# Reshaping a minibinder against a bacterial DUF3718 protein

The target is a bacterial DUF3718 domain-containing protein, or possibly one domain of it: MRLVPTLLCTAALSAAVVMSPVVEADQQLAASMCDYVAANDRNRLRKVLSDYRLRLRNIYDGVLCNGEPLIRHAFKSNAPDVGEFIVRQLPGSQVVDSGDIAWAESNGFADSPLLAALKDRAGSTD

The starting design is a 63-residue minibinder: DPEFAEIVALALAYAERHGITQQLVAMRFGDYYFIYMRGANGSARRFRFKKSRAKELKELLAQ

Structure prediction before any mutation:
Amino acid sequence: MRLVPTLLCTAALSAAVVMSPVVEADQQLAASMCDYVAANDRNRLRKVLSDYRLRLRNIYDGVLCNGEPLIRHAFKSNAPDVGEFIVRQLPGSQVVDSGDIAWAESNGFADSPLLAALKDRAGSTD
Amino acid sequence: DPEFAEIVALALAYAERHGITQQLVAMRFGDYYFIYMRGANGSARRFRFKKSRAKELKELLAQ
């Protein structure tokens, strides 16, 4: 005769938090890419691009870090791992057209493994 | 893109005038321009404008 009301935790199961608006995501993208390059953090750069469903070849010309393209930022930051990741995402013709090889040679990066990666990528435009 | 190049130049000058010079990020993505600046003391400025409002962004960055 006594019904013991079992308190159901179903309310906790239905309390899914809705993700924040896109403004915070845009801020994280804009602030993060240059920091990840400077930190030589290939994995976080790859993740943020994947989260936004971005391809570097499509946005490379539209991202500047202290006025410099991402590859030049990688050279200045001594960040060859993330730099090589970026290079592999670009068509060889975009590398040739960027002037990044001549820039690197003129700016003291002739011995960088990143320059070797750029030259290899540029040579694959056949 | 001459409009983006002008915005970047204005943003660099803005950062210099306001002492927010540790990092400047400029991005064009979709219908937007993004400018983010960070100073050594943790100060930061953020601008997010539709490309259709580029004149307003340039006016703000000229201050």

The target site combines a helical face spanning D26 to D35, a nonpolar area around L54 and I59, and a short strand, V63 to C65, flanked by G62 and N66. The binder's first strand pairs with that strand, its first helix covers target L64, and its other strands meet the helical face.

All structures and binding effects here are computed estimates that await experimental testing. Each round changes the template, meaning the best design so far. Changes always refer to binder residues.

## Round 1: L24->I/A26->F/R28->E/F34->Y

L24, A26 and R28 form backbone hydrogen bonds with target N66, L64 and G62, respectively, while F34 rests against target D26. If I introduce these changes, does predicted binding go down?

Yes, it drops sharply. The strand pairing survives, F26 touches target L64 and Y34 hydrogen-bonds to target D26, but binder R48 loses its salt bridge to that aspartate. E28 may also be repelled by nearby target D61, though no single change can be blamed.

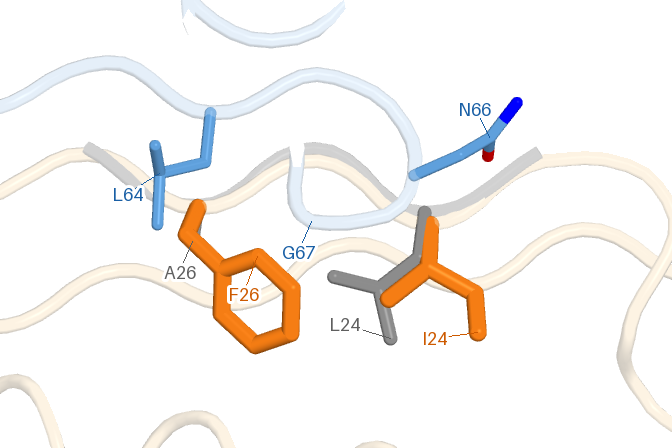
L24->I and A26->F near target L64, N66 and G67, with old side chains gray, new ones orange and target residues blue. Dashes in these pictures mark polar contacts in a single prediction; the text counts only contacts that most of the models share.

## Round 2: A26->F/R46->Q

A26 pairs with target L64, and R46 hydrogen-bonds to target Q27. Suppose both are replaced. What happens to modelled binding?

It weakens. F26 reaches target L64 and G67, and binder R28 gains a bond to target D61's backbone, but Q46 touches target Q27 without hydrogen-bonding. Either that loss or an awkwardly large ring could be responsible.

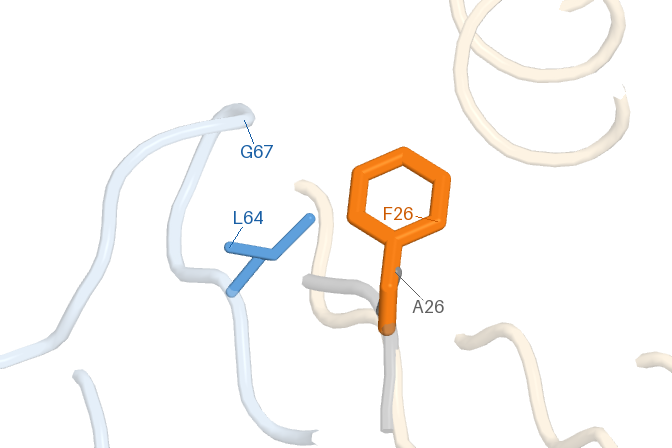
A26->F beside target L64 and G67.

## Round 3: L24->V/R48->K

L24 bonds to target N66 through its backbone, and R48 forms a salt bridge with target D26. Is it correct to expect this variant to outperform the template?

Yes, it is predicted to bind better and becomes the template. V24 keeps the backbone bonds, while K48 gives up the bridge and only grazes target Q27. Binder L12 now meets target N66, and R28 bonds to target D61's backbone. Valine favors strands and may help the pair settle, although its effect is not isolated.

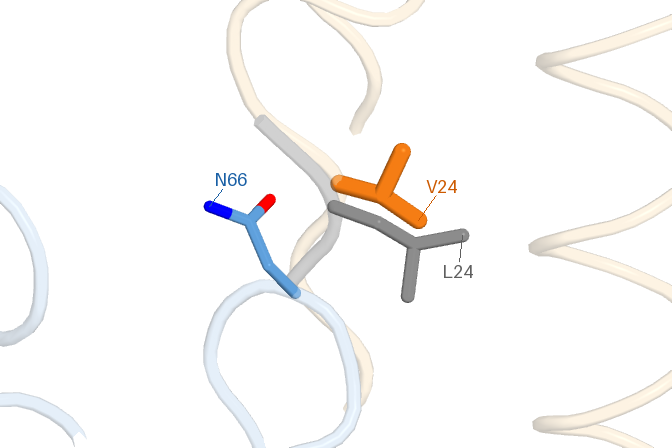
L24->V beside target N66.

## Round 4: F4->D

F4, in the first helix, lies against target G62 and L64. True or false: F4->D is predicted to bind less tightly than the template.

True, by a wide margin. D4 makes no lasting contact, and binder R28 loses its bond to target D61. A short, charged side chain probably cannot cover this nonpolar surface.

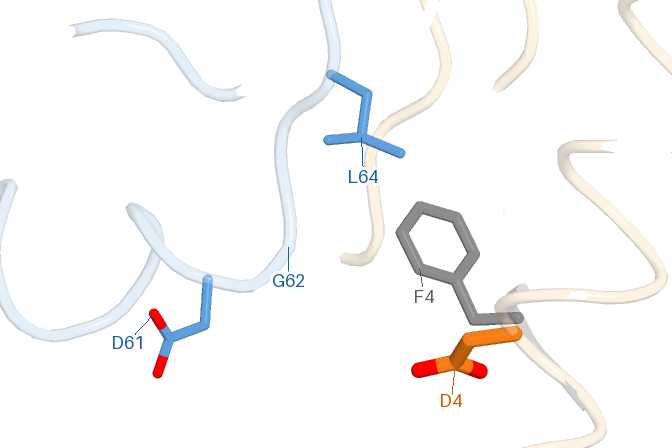
F4->D near target D61, G62 and L64.

## Round 5: L12->V/Q23->R/V24->A/R28->K

L12 and V24 contact target N66, Q23 hydrogen-bonds to target D35, and R28 engages target D61 and G62. Claim: this variant is a better predicted binder than the template. Agree or disagree?

Disagree; it fares far worse. The variant cannot be placed reliably on the target, so there are no contacts to explain why. Shrinking two nonpolar side chains might loosen support for the pairing strand.

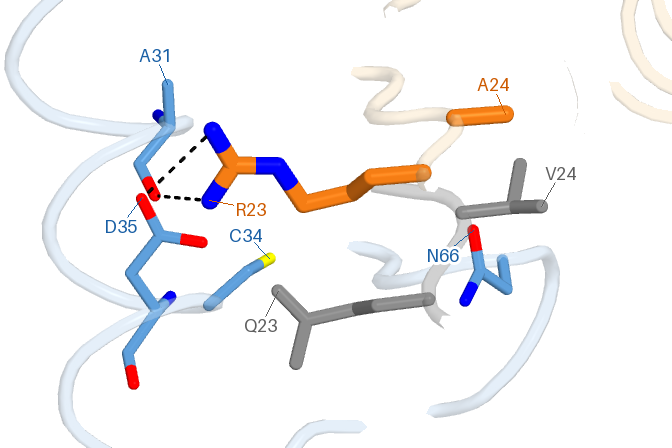
V24->A and Q23->R near target A31, C34, D35 and N66.

## Round 6: A26->F/R28->Y

A26 pairs with target L64, and R28 bonds to the backbones of target D61 and G62. Would two aromatic rings here hurt the binder's predicted grip?

Yes, severely. The pairing persists and binder R46 regains its hydrogen bond to target Q27, but the D61 bond disappears and binder L12 leaves target N66. The rings may crowd the junction. Every variant with F26 has lost ground, though always with other changes present.

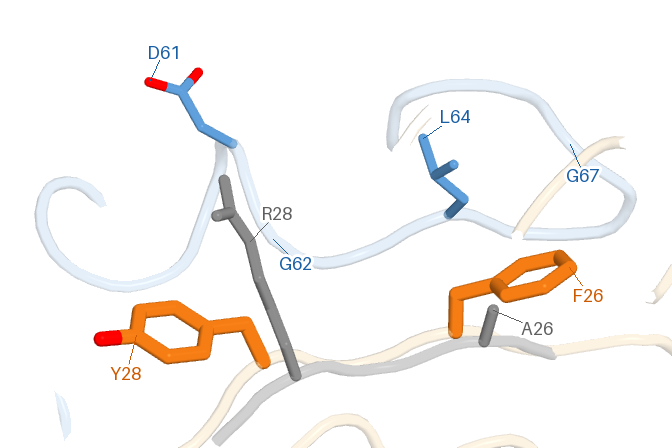
A26->F and R28->Y near target D61, G62, L64 and G67.

## Round 7: R38->M

R38, on the second strand, forms a salt bridge with target D35. If I introduce R38->M, does computed binding go down?

Yes, it drops. Methionine is long but uncharged and finds no stable partner, so the lost charge pair is the likely cause.

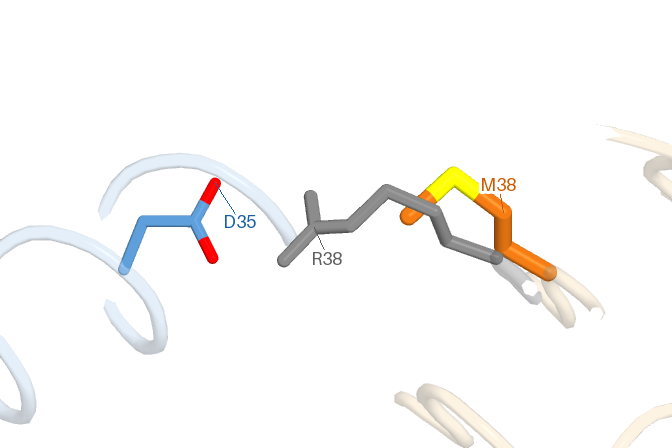
R38->M near target D35.

## Round 8: V24->I/R28->Q

V24 pairs with target N66, while R28 contacts target D61 and G62. Suppose both changes go in. What happens to predicted binding?

It weakens. Both positions keep their strand pairing, but Q28 lacks the bond to target D61. That loss, the missing positive charge or isoleucine's extra bulk could each contribute.

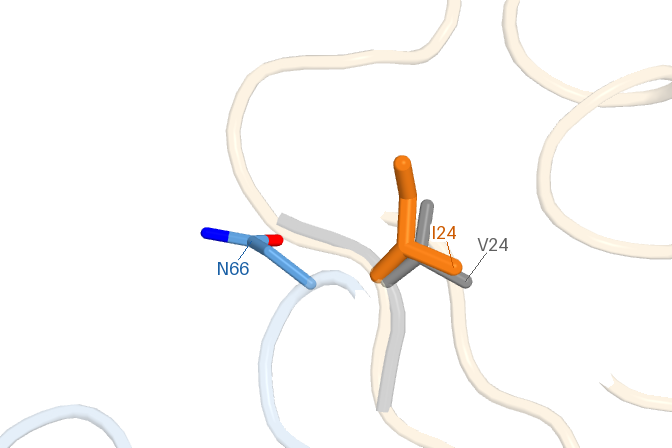
V24->I beside target N66.

## Round 9: R38->H

R38 reaches the carboxylate of target D35. Is it correct to say that R38->H outperforms the template in modelled binding?

Incorrect; it underperforms. Histidine, shorter and mostly neutral, holds no persistent contact. Together with methionine, it suggests that this position needs positive charge and enough reach.

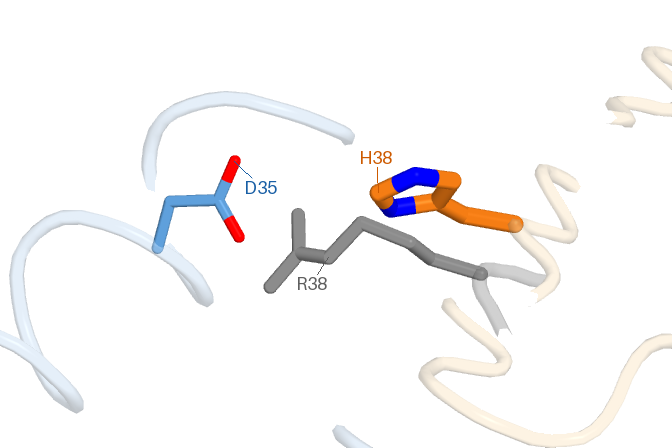
R38->H near target D35.

## Round 10: V25->A

V25 points from the pairing strand toward target A30 and C34. True or false: V25->A is expected to bind less tightly than the template.

False; it is predicted to bind more tightly and becomes the template. A25 nestles against target A30 and A31, and binder M27 now reaches target I59. A smaller side chain probably lets the strand sit more snugly against the target helix.

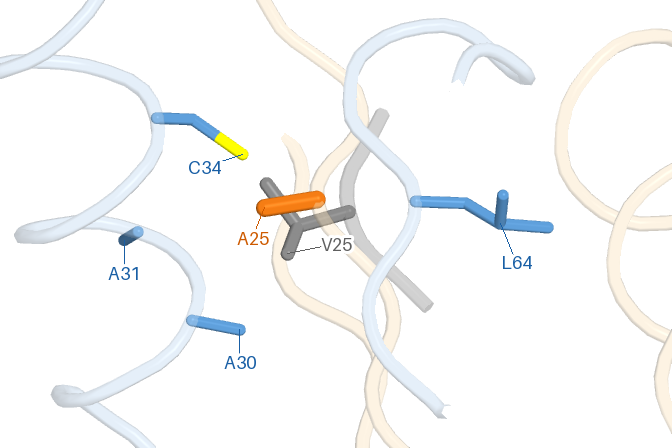
V25->A among target A30, A31, C34 and L64.

## Round 11: F49->Y

F49, on the third strand, has no regular contact with the target. Claim: F49->Y improves predicted binding. Agree or disagree?

Disagree; it is about equal, and the template stays. Y49 also remains off the interface. Binder Y36 picks up target Q27 and R28 loses its bond to target D61, with no evident net effect.

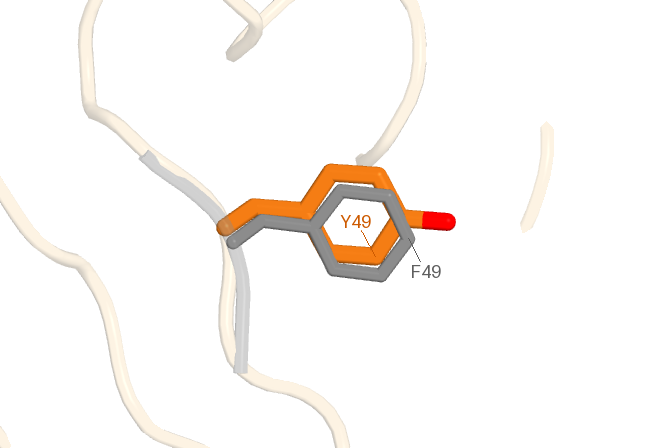
F49->Y, with no target residue close enough to draw.

## Round 12: K50->R

K50 also sits on the third strand without a consistent target partner. Would K50->R hurt the modelled grip?

No, it holds steady, and the change is not kept. Binder Y36 again touches target Q27, but R50 stays clear. Preserving the charge away from the interface presumably alters little.

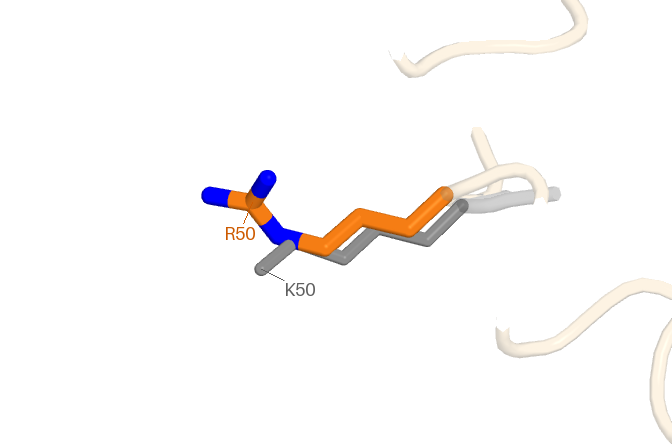
K50->R, with no target residue near enough to show.

## Round 13: F4->L/A26->S/F29->L/R46->S

F4 covers target G62 and L64, A26 pairs with target L64, F29 contacts target L54 and I59, and R46 brushes target Q27 and Q28. If I change all four, does predicted binding go down?

No, it holds steady, leaving the template in place. L4 and S26 preserve the old contacts, probably because one stays nonpolar and the other small. Binder L29 and S46 only skim the target, M27 loses target I59 and R28 loses target D61. The contacts do not explain why these losses cost so little.

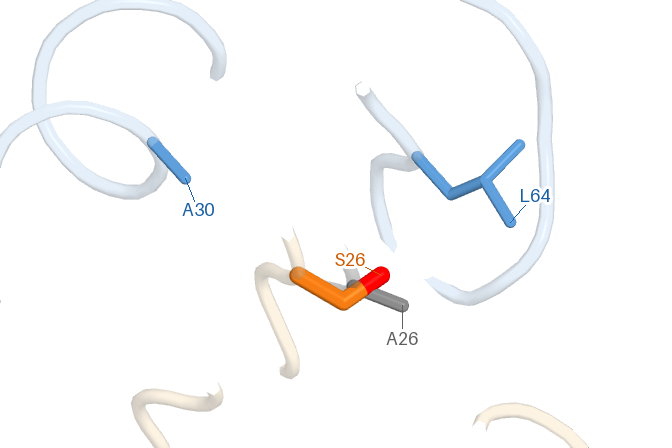
A26->S near target A30 and L64.

## Round 14: F4->Y/V8->I/A25->S/Y36->H

F4 and V8 cover target L64, with F4 also on target G62. A25 touches target A30 and A31, and Y36 touches that same A31. Suppose all four are replaced. What happens to computed binding?

Very little, and the template stays. Those contacts persist, while Y4 and S25 add hydrogen bonds to the backbones of target G62 and A31, respectively. These bonds may merely repay the cost of removing water from the new hydroxyls.

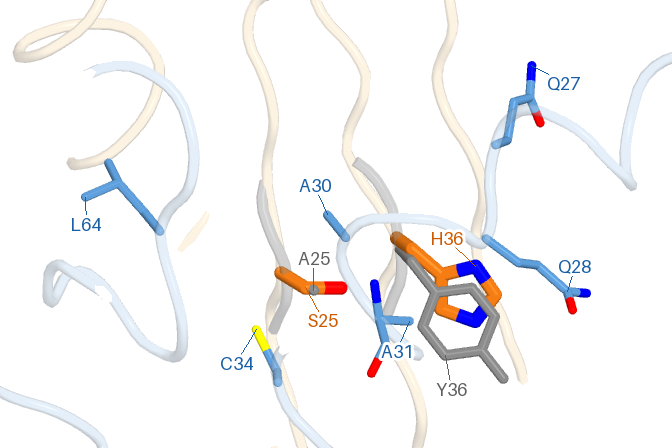
A25->S and Y36->H near target Q27, A30, A31 and C34.

## Round 15: D1->S/T21->N/Q23->L/K55->A

Q23 hydrogen-bonds to target D35, whereas D1, T21 and K55 have no sustained target contacts. Is it correct to expect this variant to outperform the template?

Correct; predicted binding improves, and all four changes carry forward. L23 trades the hydrogen bond for contact with target A31 and C34, N21 grazes target N66, and S1 and A55 remain unengaged. Leucine's nonpolar fit is a plausible explanation, but it is not tested alone.

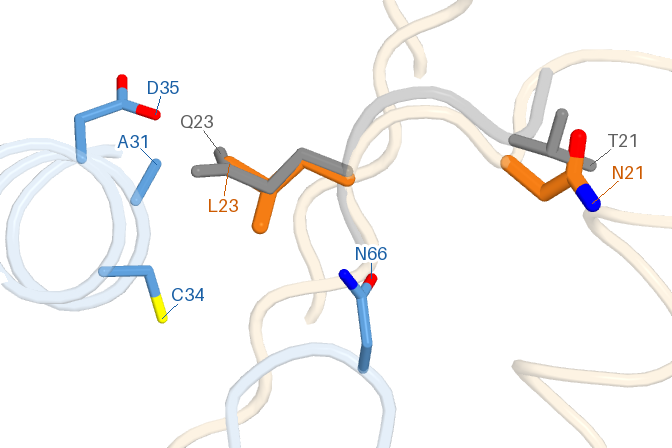
Q23->L and T21->N near target A31, C34, D35 and N66.

## Round 16: L23->F/V24->I/R28->K/Y36->F

L23 rests on target A31 and C34, V24 pairs with target N66, R28 pairs with target G62, and Y36 touches target A31. True or false: this variant is predicted to bind less tightly than the template.

True. Each replacement keeps the same partners, so the contacts offer no explanation. Extra bulk at 23 or 24 is a possibility, and isoleucine at 24 has now appeared in several weaker designs.

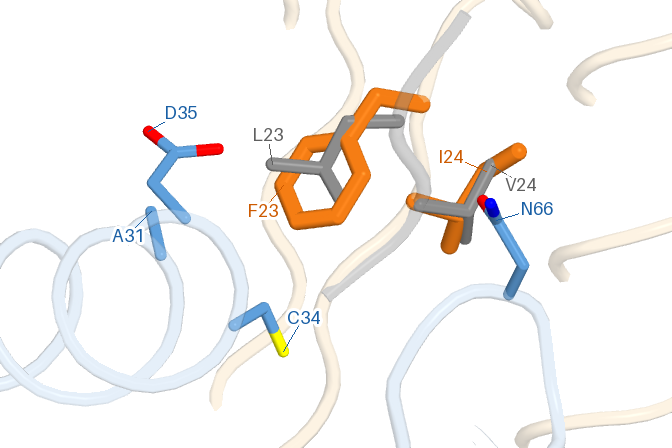
L23->F and V24->I near target A31, C34, D35 and N66.

## Round 17: N21->S/R28->L

N21 lightly touches target N66, and R28 both pairs with and leans against target G62. Claim: this variant is the better predicted binder. Agree or disagree?

Disagree; it is about equal and is not adopted. S21 still grazes target N66, L28 keeps only the backbone pairing, and binder A25 gains target C34. Arginine at 28 thus seems dispensable here, which cautions against blaming earlier losses on its removal alone.

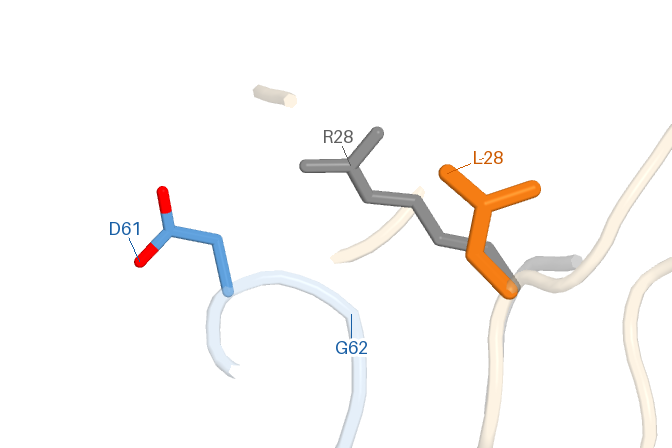
R28->L near target D61 and G62.

## Round 18: M27->E/R28->Y

M27 lies among target L29, A30, M33, I59 and V63, while R28 pairs with target G62. Would these changes hurt the predicted grip?

Yes, they weaken it. Y28 keeps the G62 contacts, but E27 retains only target A30, touching it and bonding to its backbone. Binder F29 also loses target I59. Putting a carboxylate in a nonpolar pocket is probably costly, though tyrosine may contribute.

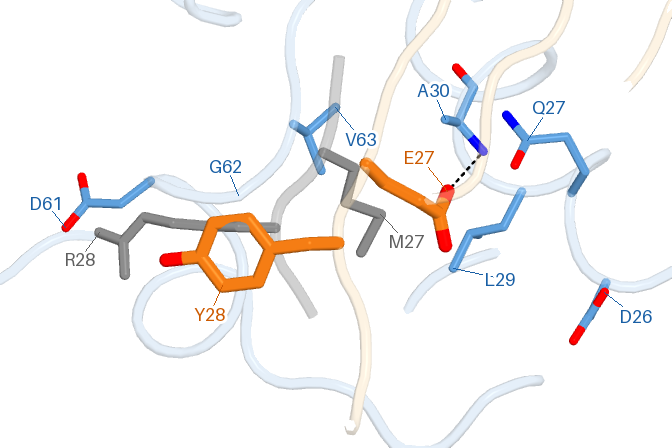
M27->E and R28->Y near target L29, A30, D61, G62 and V63.

## What this target wants

The best design comes from round 15 and carries D1->S/T21->N/Q23->L/L24->V/V25->A/R48->K/K55->A. It has a confidently modelled interface and is predicted to bind far better than the start.

Its sequence is: SPEFAEIVALALAYAERHGINQLVAAMRFGDYYFIYMRGANGSARRFKFKKSRAAELKELLAQ

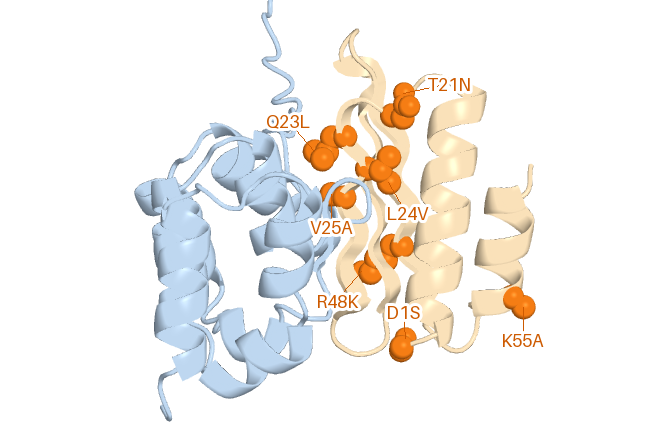
The whole final complex, with the target pale blue, the binder pale orange and side chains that differ from the start as orange spheres.

The predictions favor a binder strand whose backbone at 24, 26 and 28 pairs with target N66, L64 and G62. Valine suits 24, and small residues, alanine or serine, suit 25 and 26. Position 28 accepts arginine or, in one combination, leucine.

Around that strand, they favor nonpolar coverage: leucine at 23 against target A31 and C34, methionine at 27 in the pocket, and phenylalanine at 29 beside target L54 and I59. Position 4 needs a sizeable uncharged side chain over target L64, such as phenylalanine, leucine or tyrosine. The best-supported charge pair is binder R38 with target D35, while the salt bridge from binder 48 appears expendable.

The modelled results argue most directly against aspartate at 4, a return to valine at 25, and methionine or histidine at 38. Isoleucine at 24, phenylalanine at 26, glutamate at 27 and tyrosine at 28 also look best avoided, although each is tested only alongside other changes.